Mutating a minibinder against a DUF386 protein

The target is a DUF386 domain-containing protein from Chloroflexota.

Target sequence: MIFDQLSEWPRYFSSAPWRLAFEYVLALKPDAADGRHALQGDDIYAMVTAYESGAAKQSVLEAHRTYIDIQATLQGTERLDWFALSGLQVQTAYDAKTDAAFFVHPGTVGAQLVLRPGLFTVLYPADVHIPGLASGAPEAIKKVVVKVRAALVQ

Starting binder: QTEEEFREDMEYFVKFKYKIVREAFKNSGIKYKTPEERKRYIANAKRLFTIQMTNIPKPDFSKKELEKLFKEFLEENKDL

Co-folded model of the target and the binder:
Amino acid sequence: MIFDQLSEWPRYFSSAPWRLAFEYVLALKPDAADGRHALQGDDIYAMVTAYESGAAKQSVLEAHRTYIDIQATLQGTERLDWFALSGLQVQTAYDAKTDAAFFVHPGTVGAQLVLRPGLFTVLYPADVHIPGLASGAPEAIKKVVVKVRAALVQ
Amino acid sequence: QTEEEFREDMEYFVKFKYKIVREAFKNSGIKYKTPEERKRYIANAKRLFTIQMTNIPKPDFSKKELEKLFKEFLEENKDL
Repeated sequence: MIFDQLSEWPRYFSSAPWRLAFEYVLALKPDAADGRHALQGDDIYAMVTAYESGAAKQSVLEAHRTYIDIQATLQGTERLDWFALSGLQVQTAYDAKTDAAFFVHPGTVGAQLVLRPGLFTVLYPADVHIPGLASGAPEAIKKVVVKVRAALVQ
Repeated sequence: QTEEEFREDMEYFVKFKYKIVREAFKNSGIKYKTPEERKRYIANAKRLFTIQMTNIPKPDFSKKELEKLFKEFLEENKDL
């Protein structure tokens, strides 16, 4: 898992797939249209979304296998709870059509990440997470998630 | 082209899901009827479904399949 300022992305990555993804995120404005955008076929795509942040009680622990996540907020402050995969109980087995598996909450959070405009996280397949959480009161979130095929950047 | 069709279906579904969420809340048997409880249910349903739809790698779900998935999600999460 990586968590840093968007401007610091070159400290972690130098290859063309990562440059394409981060240059896209850096160019996005808070008024960007919601939707799915193919950046490089099925290998790299972005989802621009909006929702109100919420409580962990109504949320699920998820992880992916085919894609790595870049998550950044364009507007609002969102909490993302992180968990190490090792020792977690599977709740829902991995499904390739949704690229997700779901896990039982272990009772304690591994790390709490507070995303606000200018920050990002990278979540690898072993990075179990709950996105979309309120950092305080629920608030409007404008968000981008870039999906980078893990096999492309091995 | 499948990706464009999926994008169009997602846009249609986003615009229409408030109605579906409102109907599911009305039919849930939940007795609390404060405006805040209804607002919370709708907001949570939208958030969780939006997050899960972000993970779908290939846009090969039809409009009917997306609607079915959303209705099934709401049925599993009546207490949002």

Nothing here has been measured; all structures and effects on binding are computed predictions.

Would changing the binder's Asn55 to Phe make it better?

Result: Probably not; predicted binding looks unchanged, and the starting design remains the reference, the best so far. Asn55, in helix 2, hydrogen bonds to target Glu62 and Lys147. Phe cannot form those bonds and finds no lasting partner. The binder shifts, its Asp9 and Tyr12 reaching target Lys97 and Asp95, which may compensate.

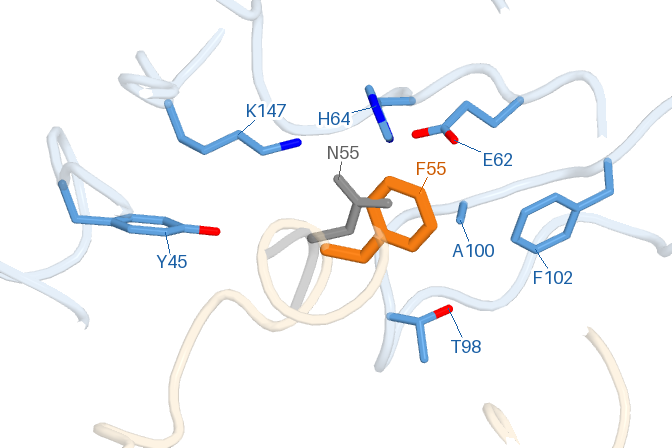
Asn55 to Phe near target Glu62, His64 and Lys147, with the old side chain gray, the new one orange and target residues blue. In every panel, a dashed line is a polar contact in that particular model; the text counts only contacts that most of the models share.

Is binding diminished in the variant with Pro57 to Thr and Asp60 to Trp?

Result: Yes, it is predicted to be greatly diminished. In the binder's loop, Pro57 rests against target Tyr67, Thr98 and Asp99, while Asp60 only grazes target Lys97. The variant cannot be placed reliably. Losing proline's rigidity or adding tryptophan's bulk could be responsible.

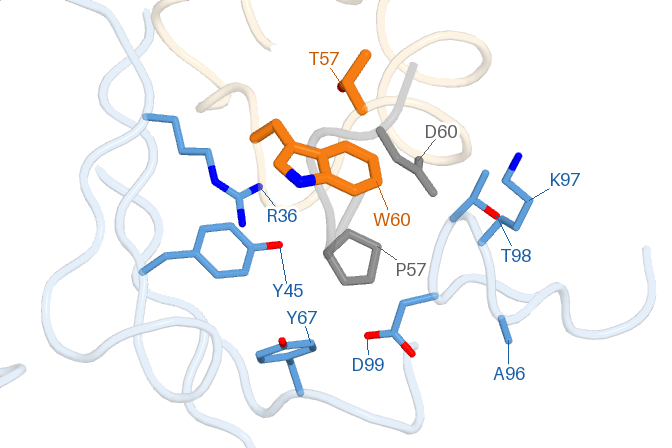
Pro57 to Thr and Asp60 to Trp, overlaid on the earlier pose near target Arg36, Tyr67 and Lys97.

How is the thermodynamic favourability of binding affected by Glu3 to Gln?

Result: It is predicted to be about the same. This helix 1 residue trades a salt bridge with target Arg36 for hydrogen bonds to Arg36 and Asp42. Relief from repulsion by Asp42 may balance the lost attraction.

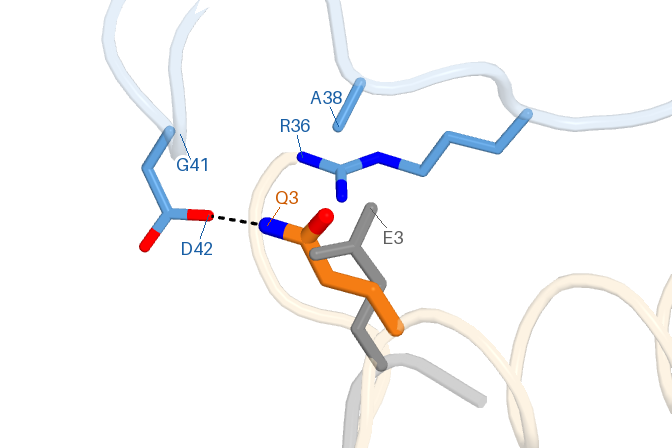
Glu3 to Gln near target Arg36 and Asp42.

Would Ile51 to Arg hurt how this binder sticks to the target?

Result: No, little effect is expected. The binder adopts a different pose, yet this helix 2 position still lies against target Tyr51 and Pro131. Arginine's long hydrocarbon stem may stand in for isoleucine.

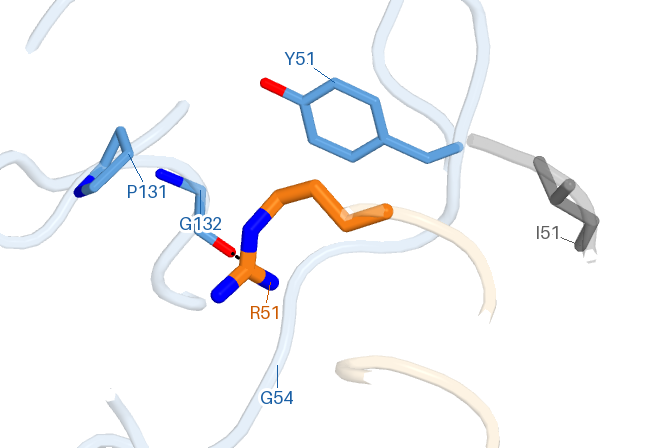
Ile51 to Arg near target Tyr51 and Pro131, with the old binder overlaid on the new pose.

Would Phe16 to Arg together with Asp60 to Ser make the binder better?

Result: Probably, yes; predicted binding is far better, and this becomes the reference. Phe16, in helix 1, has no stable partner, whereas Arg forms a salt bridge with target Asp95 and a hydrogen bond to the target's Ala93 backbone. Ser60 settles against target Arg36. The pose shifts, bringing binder Tyr12 onto target Asp95 and Lys97. This round alone cannot divide the credit.

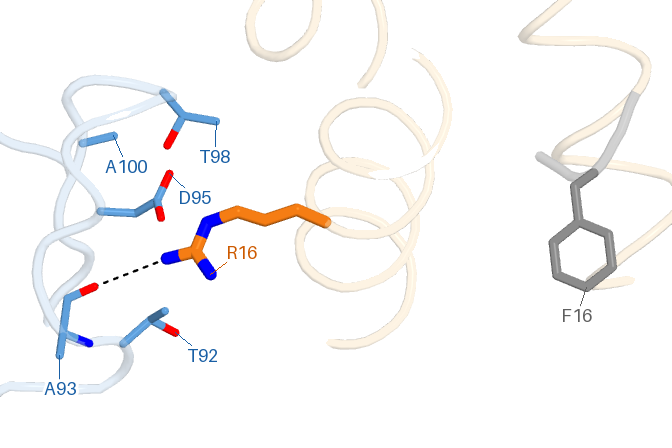
Phe16 to Arg near target Ala93 and Asp95, with the old binder overlaid on the new pose.

Is binding diminished in the Ser60 to Gln variant?

Result: No, it is predicted to be undiminished, and Ser stays. Both neutral, polar side chains lean on target Arg36, suggesting that this loop position has room for either length.

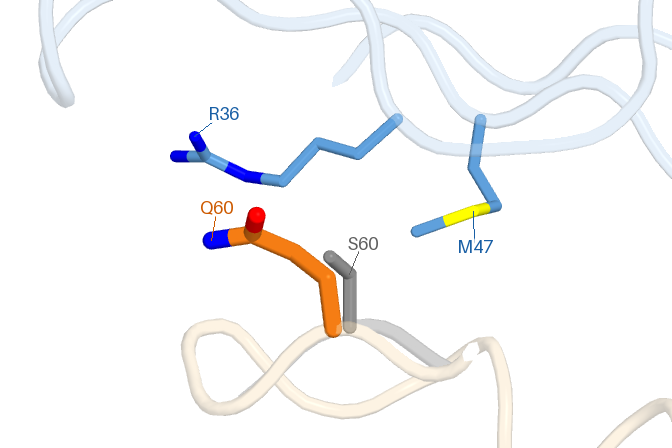
Ser60 to Gln near target Arg36 and Met47.

How is the favourability of binding affected by Thr50 to Ile plus Phe61 to Leu?

Result: It is essentially unaffected in the prediction. In helix 2, Ile meets target Tyr51 as Thr does, so the hydroxyl seems dispensable. Neither Phe nor Leu at loop position 61 holds a target contact.

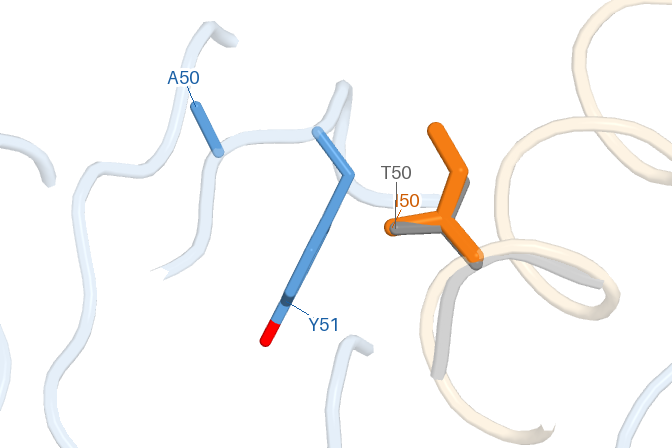
Thr50 to Ile near target Ala50 and Tyr51.

Would Pro59 to Leu hurt how the binder sticks?

Result: No, it is actually predicted to help, and Leu59 joins the reference. Pro has no lasting contact, and Leu only brushes target Arg36 and Met47. However, binder Ser60 and Arg47 gain hydrogen bonds to the target backbone at Arg36 and Pro131, respectively. Removing proline's constraint may let the loop settle better.

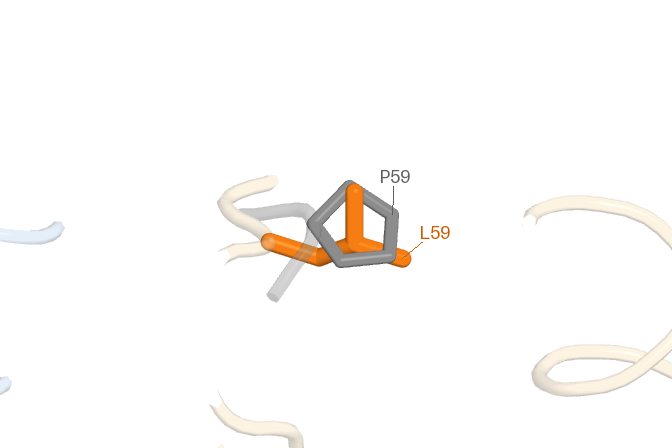
Pro59 to Leu, with no target residue close enough to draw.

Would returning Arg16 to Phe make the binder better?

Result: Probably not; predicted binding looks unchanged, and Arg stays. The salt bridge goes, but the ring now lies against target Asp95, Thr98 and Phe102. This hints that Asp60 to Ser drives the earlier paired gain, although Leu59 has since changed the background.

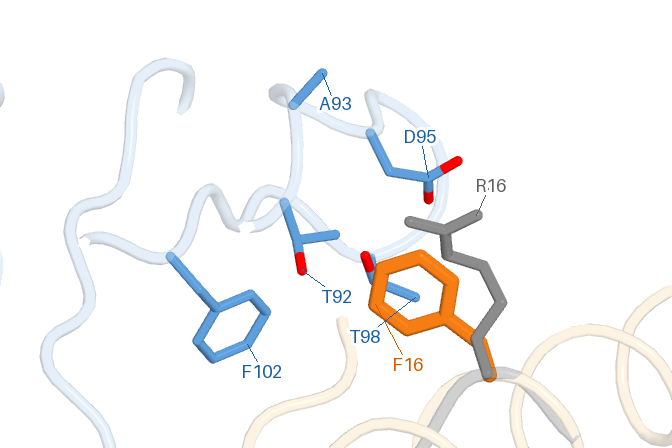
Arg16 to Phe near target Asp95, Thr98 and Phe102.

Is binding diminished in the Ala45 to Leu variant?

Result: No, modelled binding holds steady. Neither side chain at this helix 2 position keeps in touch with the target, so the extra hydrophobic bulk apparently has nothing to grip.

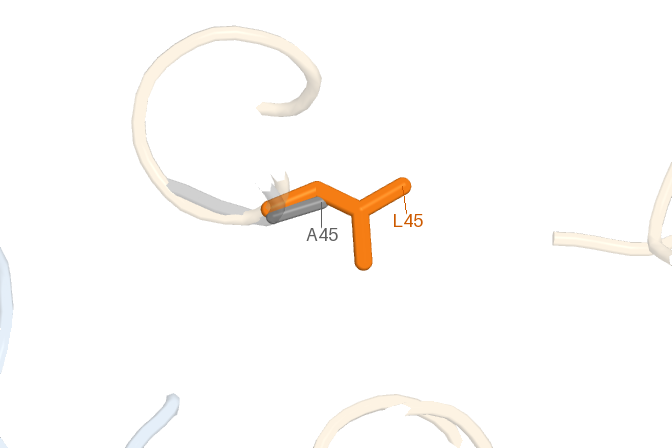
Ala45 to Leu, with no target residue close enough to draw.

How is the favourability of binding affected by Tyr41 to Gln?

Result: It is predicted to go down. Either residue only skims target Gln58, so the effect seems indirect, perhaps through the seating of helix 2. Along that helix, Arg40 loses a salt bridge with target Glu52, Asn44 moves its packing from target Gln58 to Gly54, and Arg47 loses its bond to target Pro131.

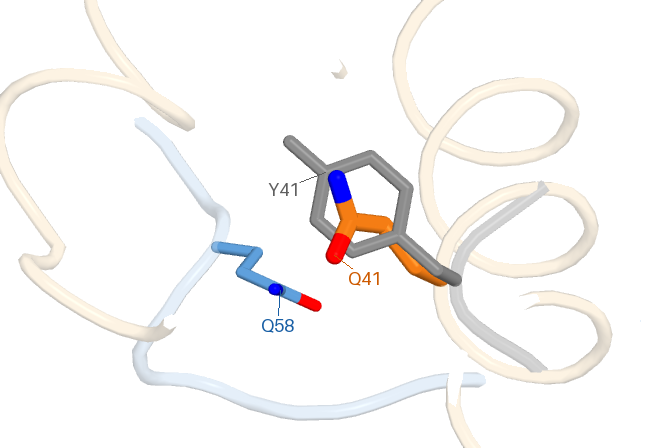
Tyr41 to Gln near target Gln58.

Would Arg16 to Gln hurt how the binder sticks?

Result: No, the prediction shows no real effect. Neutral Gln gives up the salt bridge and scarcely reaches target Asp95, suggesting that this charge pair contributes little.

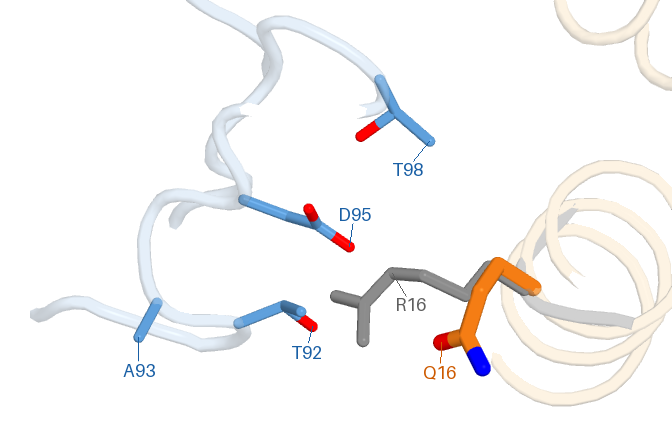
Arg16 to Gln near target Ala93 and Asp95.

Would Arg47 to Lys make the binder better?

Result: Probably not; predicted binding looks far worse, with no trustworthy placement on the target. From helix 2, Arg47 lies along target Tyr51 through Gly54 and hydrogen bonds to target Ser59 and the backbones of Ala55, Gln58, Pro131 and Gly132. Lys keeps the charge but lacks the flat, branched guanidinium group that probably sustains this network.

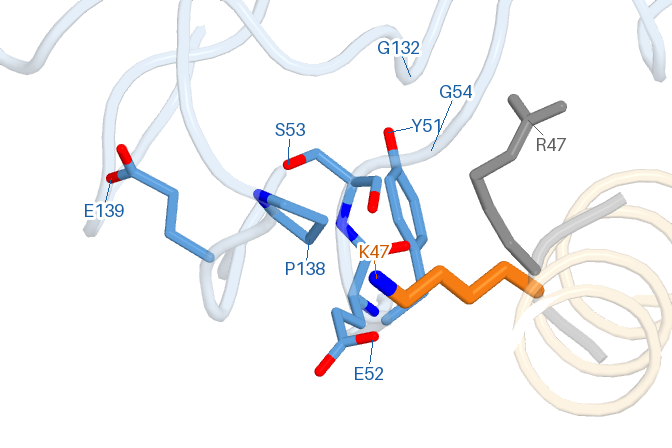
Arg47 to Lys, overlaid on the earlier pose near target Tyr51, Gly54 and Gly132.

Is binding diminished in the Arg16 to Asp variant?

Result: No, it is computed to be about the same. Asp puts a negative charge beside target Asp95, while binder Ile20 loses contact with target Thr92 and binder Asn55 its bond to target Lys147. The contacts do not explain this tolerance.

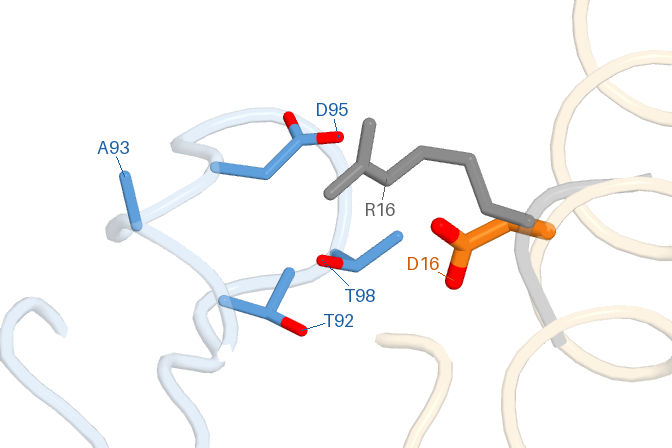
Arg16 to Asp near target Thr92 and Asp95.

How is the favourability of binding affected by Phe13 to Ser?

Result: It is predicted to go up, and Ser13 enters the reference. Phe13, in helix 1, presses against target Lys97 and Thr98, which Ser hardly reaches. Binder Asp9 now nestles against Lys97, so removing the ring may give this polar target loop a better fit.

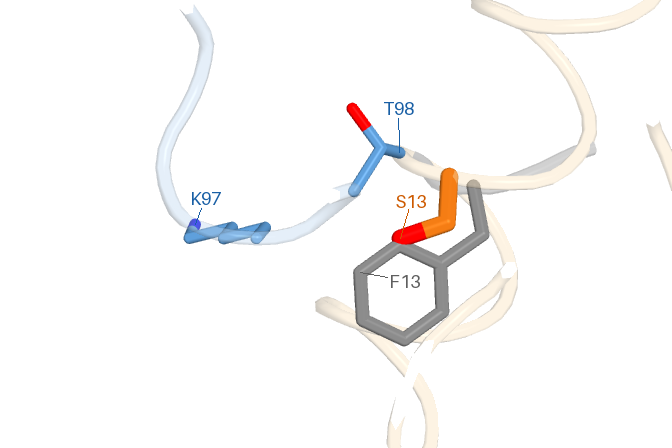
Phe13 to Ser near target Lys97 and Thr98.

Would Lys58 to Asn hurt how the binder sticks?

Result: No, little change is expected. Lys58, in the loop, rests on target Asp42, while the shorter Asn only grazes target Arg36 and Asp42. The lysine contact appears dispensable.

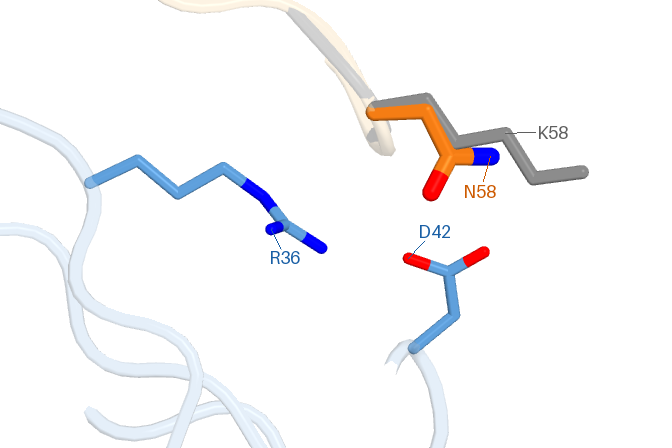
Lys58 to Asn near target Arg36 and Asp42.

Would Ser28 to Asp make the binder better?

Result: Probably not; predicted binding looks worse. In helix 1, Asp turns a glancing contact with target Gln58 into a hydrogen bond. But binder Ile30 and Asn44 stop packing against Gln58, and binder Arg47 loses its bond to target Gly132. The new bond seems to cost more than it brings.

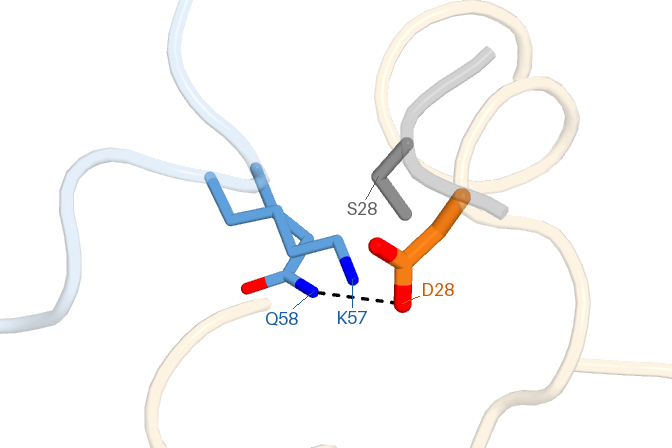
Ser28 to Asp near target Lys57 and Gln58.

Is binding diminished in the variant with Phe25 to Asn and Arg40 to Lys?

Result: Yes, it is predicted to fall steeply. Phe25, in helix 1, sits against target Gln58, a contact Asn cannot keep. Position 40 has no stable target partner here as Arg or Lys. Binder Ile30, Arg47 and Leu48 also lose contacts with target Lys57, Ser59 and Val60, respectively. The missing ring is a plausible cause, but neither mutation is tested alone.

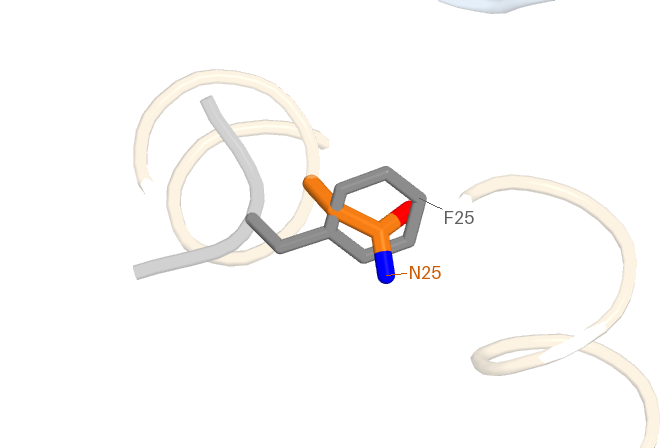
Phe25 to Asn, with the old binder overlaid on the new pose and no target residue close enough to draw.

With Ser13 now present, how is the favourability of binding affected by Arg16 to Phe?

Result: It is again predicted to be largely unaffected. Phe exchanges arginine's polar bonds for packing against target Thr92, Asp95, Thr98 and Phe102, apparently an even trade.

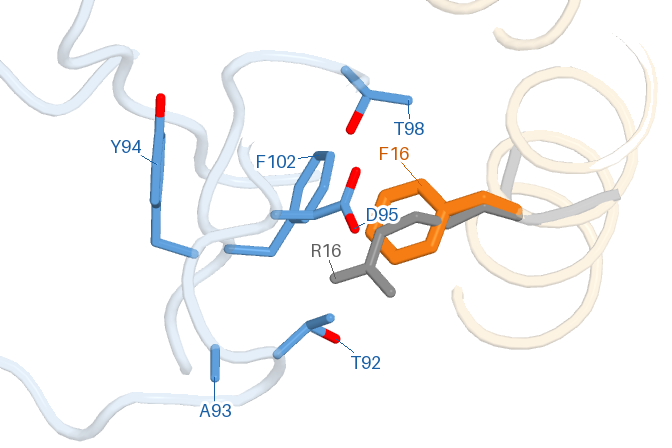
Arg16 to Phe near target Thr92, Asp95, Thr98 and Phe102.

The best design overall carries Phe13 to Ser, Phe16 to Arg, Pro59 to Leu and Asp60 to Ser, and is predicted to bind far better than the start.

Final binder: QTEEEFREDMEYSVKRKYKIVREAFKNSGIKYKTPEERKRYIANAKRLFTIQMTNIPKLSFSKKELEKLFKEFLEENKDL

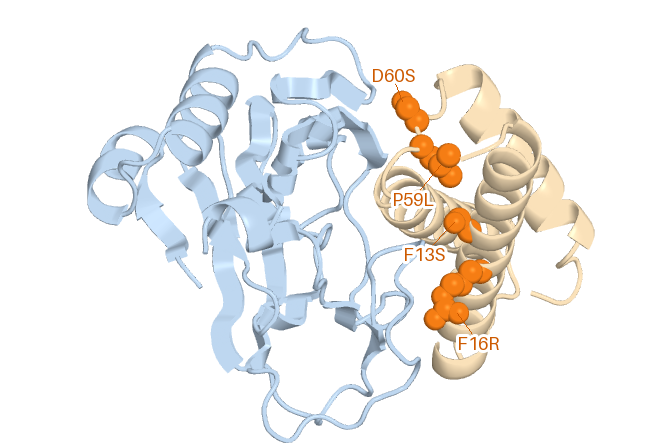
The final complex, with the target pale blue, the binder pale orange and the mutated side chains as orange spheres.

What does this target want from a binder? The predictions most clearly favor Arg at binder position 47, hydrogen bonding to the target loops around Ser59 and Gly132. They favor keeping Tyr41 and Ser28, whose tested replacements disturb that network. Aromatic Phe25 against target Gln58 and rigid Pro57 against target Tyr67 also look worth keeping, though the evidence comes from paired mutations.

Elsewhere on the binder, they favor small Ser over Phe at 13, Leu over Pro at 59, and probably a neutral, polar residue at 60 beside target Arg36. Positions 16, 50, 51, 55 and 58 touch the target but tolerate the replacements tried, even a charge reversal at 16. The predictions argue against treating Lys as a substitute for Arg47, and against adding a hydrogen bond at the expense of the packing around target Gln58.